Mutational trials on a minibinder against the inhibitor of trypsin and Hageman factor

The target was the inhibitor of trypsin and Hageman factor from Lamiales.

Target sequence: MLIYFLSTCINICTLTGKKYKSEWPELVGLPGPQCKATIERDNPTVVVVLVPPPGWIDRDFCCNRVYVFLDDGGLCLFAPKLG

Starting binder sequence: PPDLSPEEEREVLREILRKMYDALASGNVSDEDQEEIQDLVNKDYGPDVEIIYDPDAEEPEFDVEVPGDSRRARRIRRALRRYIRALRMALRYQ

All structures and binding outcomes described here were estimated computationally, and none has been measured.

Trial 1 introduced R10K and R82Q into the starting binder, the initial baseline. R10, in helix 1, had packed against target D71 and G73, while R82, in helix 3, had rested on target P53 and P54 and formed a salt bridge with D72. The variant ranked far worse and could not be placed reliably on the target. Glutamine cannot form a salt bridge and lysine lacks the flat guanidinium group of arginine, so either change may have loosened the hold on this acidic patch.

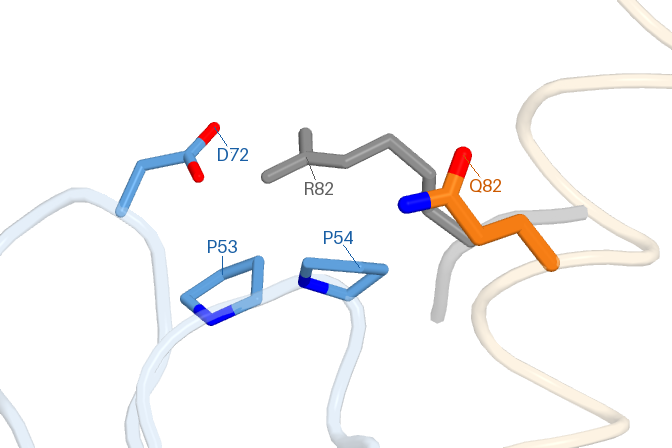
R82Q near target P53, P54 and D72, with the old side chain in gray, the new one in orange and target residues in blue. The close-ups each come from a single predicted structure, whose polar contacts are dashed; the discussion ignores those that don't recur across predictions.

Trial 2 combined R14W, Y83D and A90N. In helix 1, R14 had formed a salt bridge with target D71 and touched G29, L75 and L77. In helix 3, Y83 had hydrogen-bonded to target D72 and packed against P53, D71 and L77, and A90 had lain against target F69 and F78. Predicted affinity was much lower, with no dependable binding mode. Removing a positive charge and adding a negative one beside two target aspartates was probably costly, as was putting a polar amide against phenylalanines.

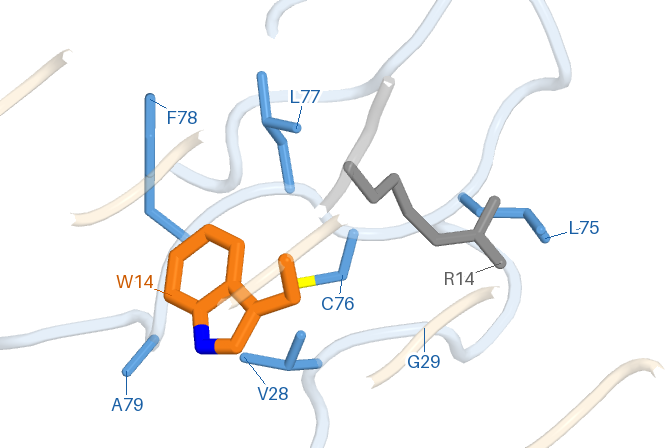
R14W with target V28, G29 and L75 through A79.

Trial 3 tested A86I in helix 3, where the alanine had made a backbone-to-backbone hydrogen bond with target P54. The mutation was computed to be favorable and entered the baseline. I86 packed against target P53, P54 and F69, and binder R10 gained contact with target D72, although binder Y83 and M89 lost their contacts with target P53 and F69, respectively. The larger side chain probably helped by covering nonpolar surface beyond the reach of alanine.

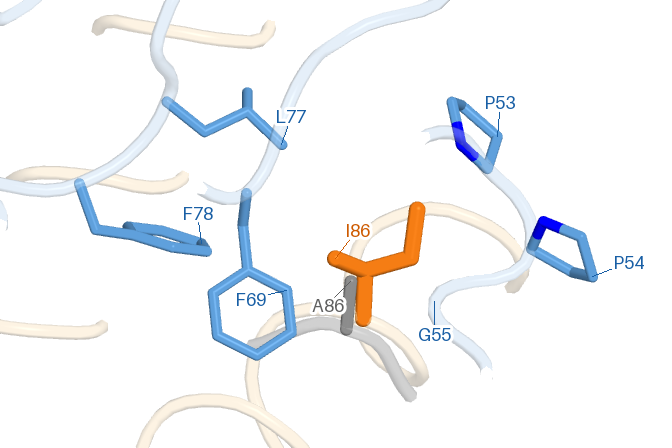
A86I among target P53, P54, G55, F69, L77 and F78.

Trial 4 paired L17A, in helix 1, with A90L. Both original residues had touched target F78, and A90 had also touched F69. The pair was predicted to be severely damaging, and the orientation of the binder became uncertain. Leucine may have been too bulky for the space beside the phenylalanines, or alanine at position 17 too short to reach F78.

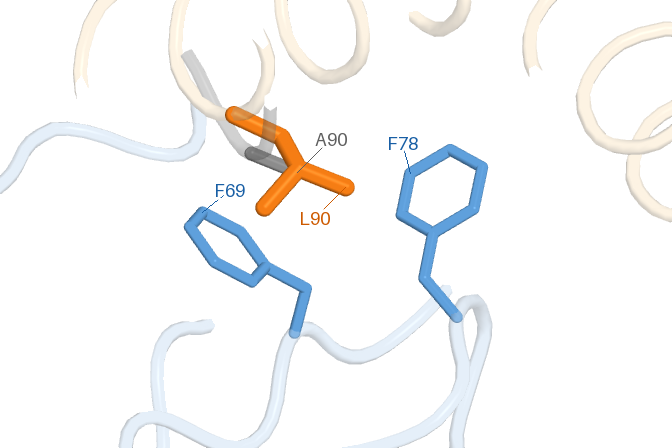
A90L beside target F69 and F78.

Trial 5 made L17V and L87Q, replacing leucines in helices 1 and 3 that had both packed against target F78. This design ranked better, and both mutations were carried forward. V17 and Q87 still touched target F78, binder R18 gained a hydrogen bond to the backbone of target L77, and binder I86 exchanged target P54 for L77. Binder R10 and R14 lost their packing on target D71 and L75, respectively. A subtle reseating of the helices around F78 may have produced the gain.

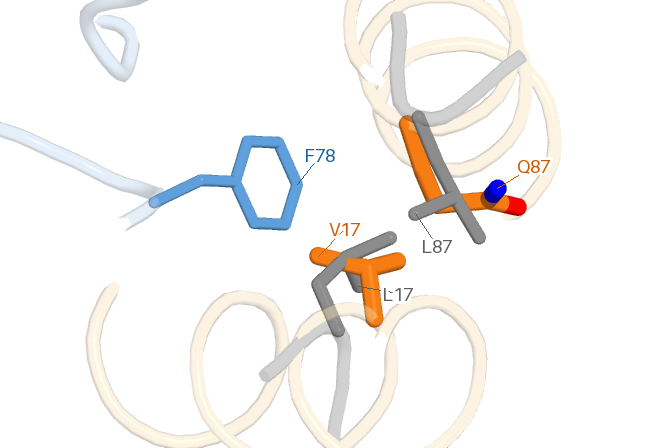
L17V and L87Q around target F78.

Trial 6 introduced R10V, A79M and I86S. R10 had lain against target D72 and G73, A79 in helix 3 had made no persistent target contact, and I86 had packed against target P53, F69 and L77. The combination was computed to be strongly unfavorable, and no credible complex emerged. It removed both a positive charge near the target aspartates and a nonpolar contact, and this trial alone could not distinguish their effects.

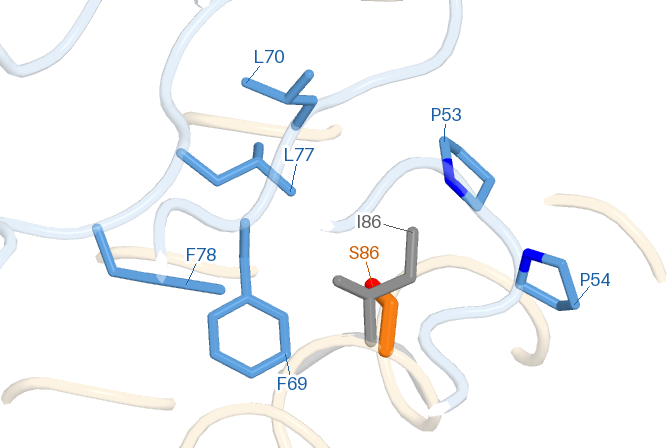
I86S, laid onto the baseline pose, with target P53, P54, F69, L70, L77 and F78.

Trial 7 comprised R10E, R18N and Y93F. Alongside the contacts of R10 with target D72 and G73, R18 in helix 1 had touched target V28 and F78 and hydrogen-bonded to the L77 backbone. Y93, late in helix 3, had packed against target I57 and R59. Predicted affinity fell steeply, leaving the binding geometry unresolved. Glutamate was probably repelled by target D72, and asparagine may have been too short to reach L77. The cost of losing the tyrosine hydroxyl was unknown.

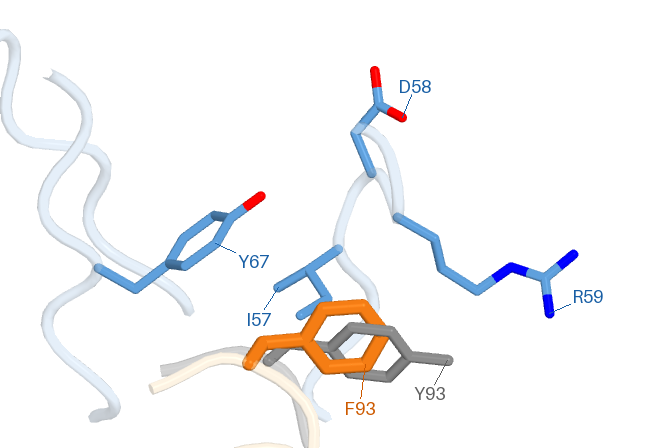
Y93F, laid onto the baseline pose, with target I57, D58, R59 and Y67.

Trial 8 joined Y83L with A90P. Y83 had packed against target D71 and L77 and hydrogen-bonded to both the side chain and backbone of D72, while A90 had faced target F69 and F78. The variant ranked far below the baseline and had no well-defined placement. A leucine side chain cannot form hydrogen bonds, and proline tends to disrupt a helix, so either could have been responsible.

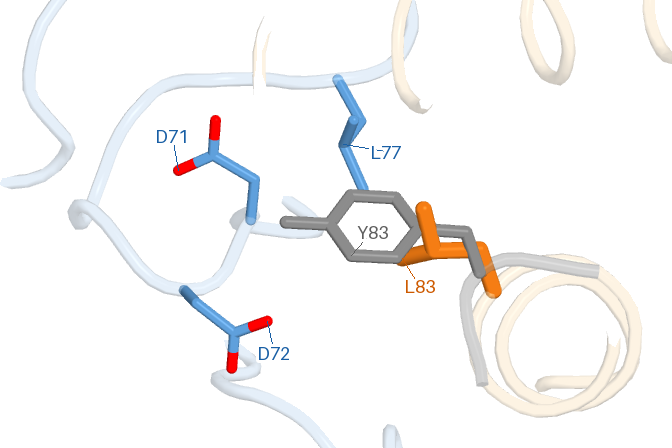
Y83L, laid onto the baseline pose, with target D71, D72 and L77.

Trial 9 tested I84L and Q87L in helix 3. I84 had made no lasting contact with the target, whereas Q87 had touched target F78. Both were predicted to be tolerated, with essentially no change in rank, and the baseline was kept. L84 stayed clear of the target, L87 packed against target F78, and binder R85 gained packing and a hydrogen bond to the backbone of target P54. Those added contacts brought no evident advantage.

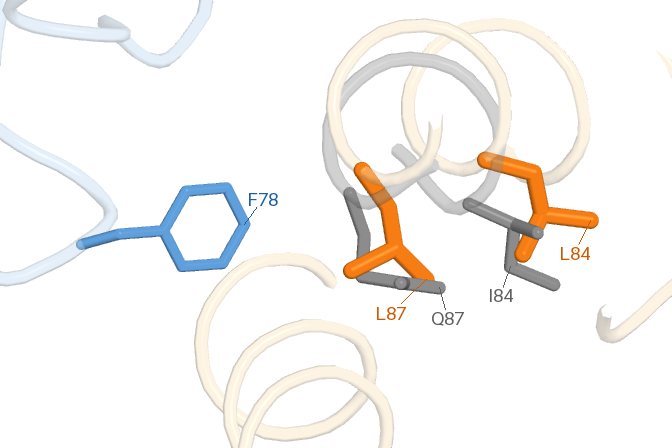
Q87L and I84L, shown with target F78.

Trial 10 combined R14D, Y83H and Y93L. R14 had formed the salt bridge with target D71, Y83 had hydrogen-bonded to target D72, and both had touched L77. Y93 had rested on target I57 and R59. Predicted affinity was far lower, and the model gave no trustworthy arrangement of the chains. Aspartate at position 14 probably turned attraction to D71 into repulsion, while the shorter histidine and leucine may have failed to reproduce the tyrosine contacts.

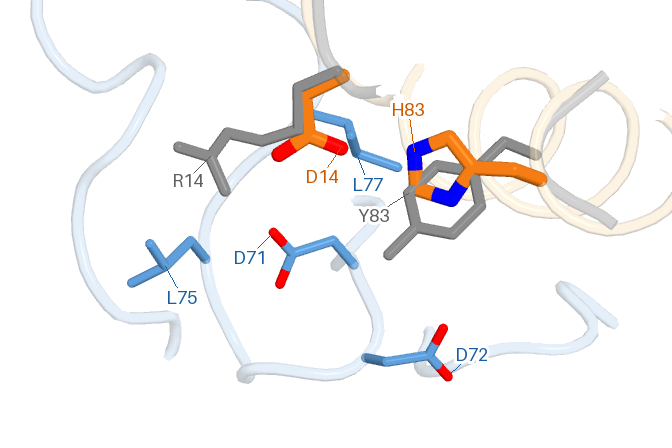
Y83H and R14D, laid onto the baseline pose, with target D71, D72, L75 and L77.

Trial 11 examined Q87L alone, at a position that had packed against target F78. It ranked about level with the baseline and was not adopted. L87 kept the F78 contact, and binder Y93 gained a hydrogen bond to target R59, although binder R92 came close to that same positive charge. Because leucine and glutamine performed alike here, the gain in trial 5 most likely came from L17V.

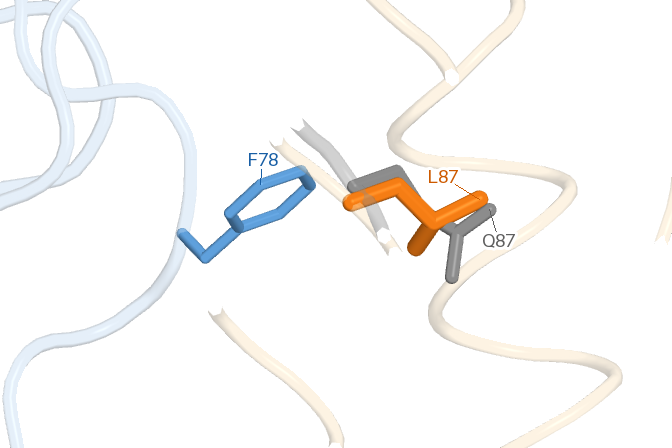
Q87L next to target F78.

Trial 12 made D31E in helix 2, where the aspartate had no steady contact with the target. Predicted affinity was essentially unchanged, and the baseline stood. E31 also stayed off the interface, which probably explained why this conservative exchange mattered so little.

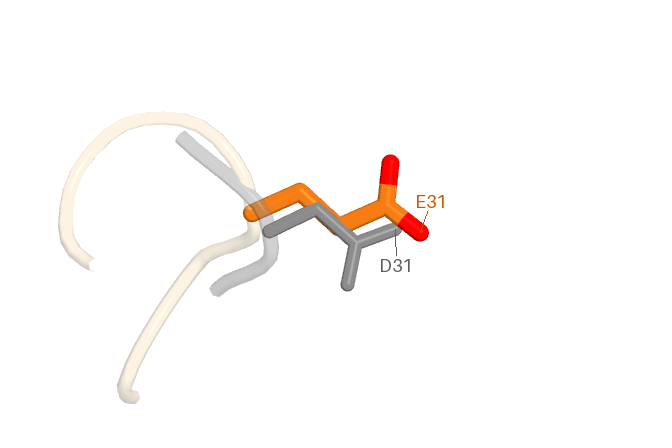
D31E, with no target residue near enough to be drawn.

Trial 13 introduced R10Y, R85K and A90E. R10 had touched target D72 and G73, R85 in helix 3 had only grazed target P54, and A90 had packed against target F69 and F78. The set was predicted to be highly damaging, and the binder could not be positioned with confidence. Burying a carboxylate against the phenylalanines was a plausible cause, as was replacing R10, a feature of several earlier losses.

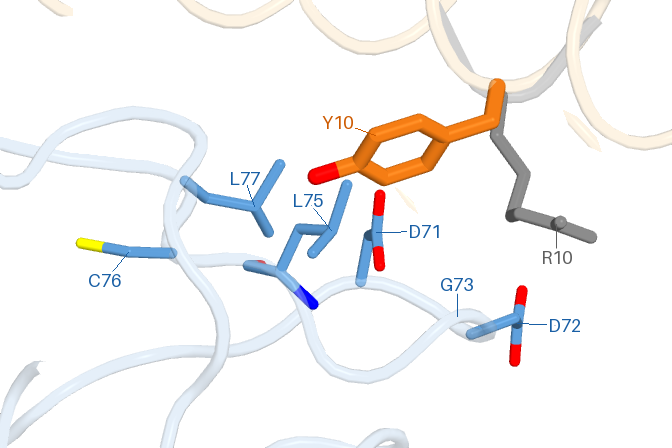
R10Y, laid onto the baseline pose, with target D71, D72, G73, L75, C76 and L77.

Trial 14 paired Y21D with R85I. Y21, in helix 1, had packed against target F78, and R85 had lightly brushed target P54. The design ranked much worse and lacked a reliable docked structure. Exchanging an aromatic ring for a short, charged side chain probably stripped cover from F78, though a contribution from R85I could not be excluded.

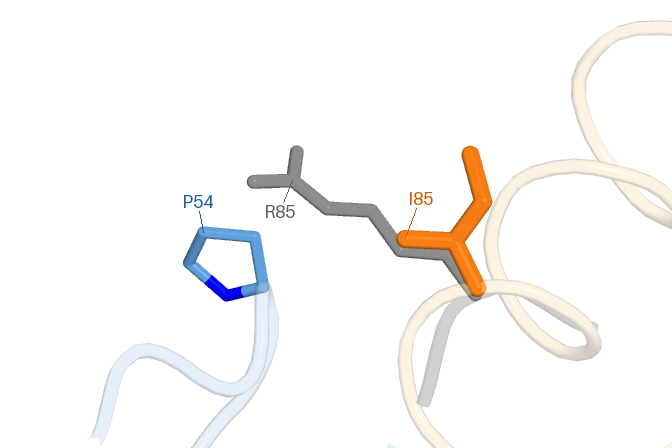
R85I, laid onto the baseline pose, with target P54.

Trial 15 combined A79M, I86S and Q87L. A79 had made no regular target contact, I86 had packed against target P53, F69 and L77, and Q87 had touched target F78. Together they were predicted to be advantageous and became part of the baseline. S86 made a backbone-to-backbone hydrogen bond with target P54 and a further bond to the G55 backbone, L87 packed against target F78, and M79 just reached target D72. Elsewhere, binder R10 and R82 gained packing on target D71 and P54, respectively, and binder R18 bonded to the backbone of target C76.

Hydrogen bonding to the target loop may have outweighed the lost isoleucine packing, although the serine was not isolated from the other mutations. Since A79M and I86S had also appeared in trial 6, and Q87L alone was neutral, R10V was the likeliest cause of that earlier loss.

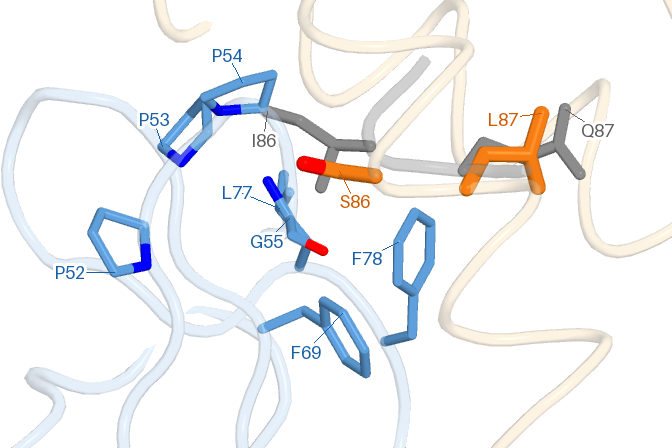
I86S and Q87L with target P52 through G55, F69, L77 and F78.

Trial 16 tested Q94D at the binder's C-terminus, where glutamine had hydrogen-bonded to the backbones of target Y67 and A79 and packed against F69 and K81. The mutation was computed to be unfavorable and was dropped. D94 retained only the contact with target K81. Aspartate is shorter and its side chain lacks a hydrogen-bond donor, and the nearby lysine apparently did not compensate for the lost bonds.

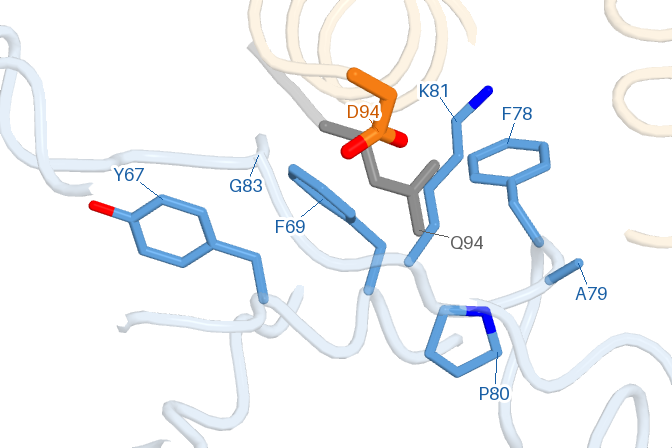
Q94D with target Y67, F69, F78, A79, P80, K81 and G83.

Trial 17 made S86P, replacing the serine that had hydrogen-bonded to the backbones of target P54 and G55. Predicted affinity was much lower. P86 packed against both residues without bonding to them, and binder R10, Y83 and R85 lost their packing on target D71, P53 and P54, respectively. Isoleucine had been accommodated here without those bonds, so distortion of helix 3 by proline probably contributed to the loss.

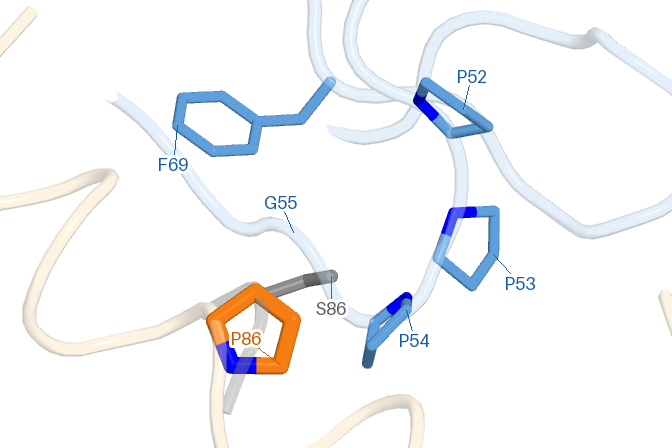
S86P beside target P52 through G55 and F69.

The best design overall came from trial 15. It differed from the starting binder by L17V, A79M and A86S, ranked far better, and had a confidently predicted interface.

Final binder sequence: PPDLSPEEEREVLREIVRKMYDALASGNVSDEDQEEIQDLVNKDYGPDVEIIYDPDAEEPEFDVEVPGDSRRARRIRRMLRRYIRSLRMALRYQ

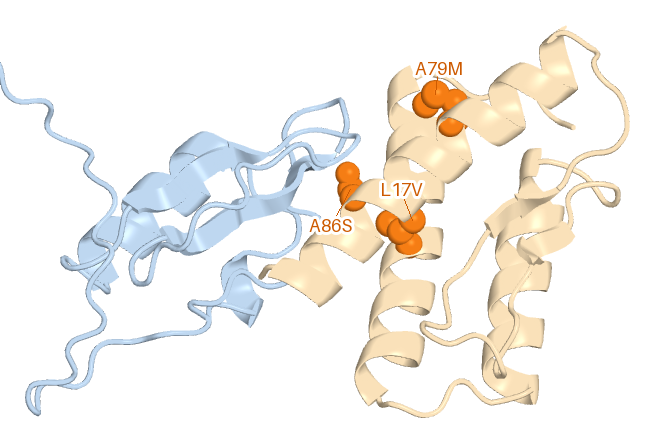
The whole final complex, with the target in pale blue, the binder in pale orange and side chains that differ from the start as orange spheres.

Overall, the predictions favored a binder that met target D71 and D72 with arginines at positions 10, 14 and 82 and a hydrogen-bonding tyrosine at 83. Around target F69 and F78, they favored nonpolar cover from V17, Y21 and M89, a small alanine at 90, and either leucine or glutamine at 87. Binder R18, R85, S86 and Q94 supplied hydrogen bonds to the target backbone, and Y93 covered target I57 and R59. Position 86 accepted nonpolar isoleucine, but the best design used a small, polar serine against the target's P54–G55 loop.

The predictions argued against proline in helix 3, aspartate at 94, acidic residues facing the target's aspartates or phenylalanines, and any of the tested replacements for R10, R14, Y83 or A90. Only the cautions against S86P and Q94D rested on single mutations; the others were inferred from combinations.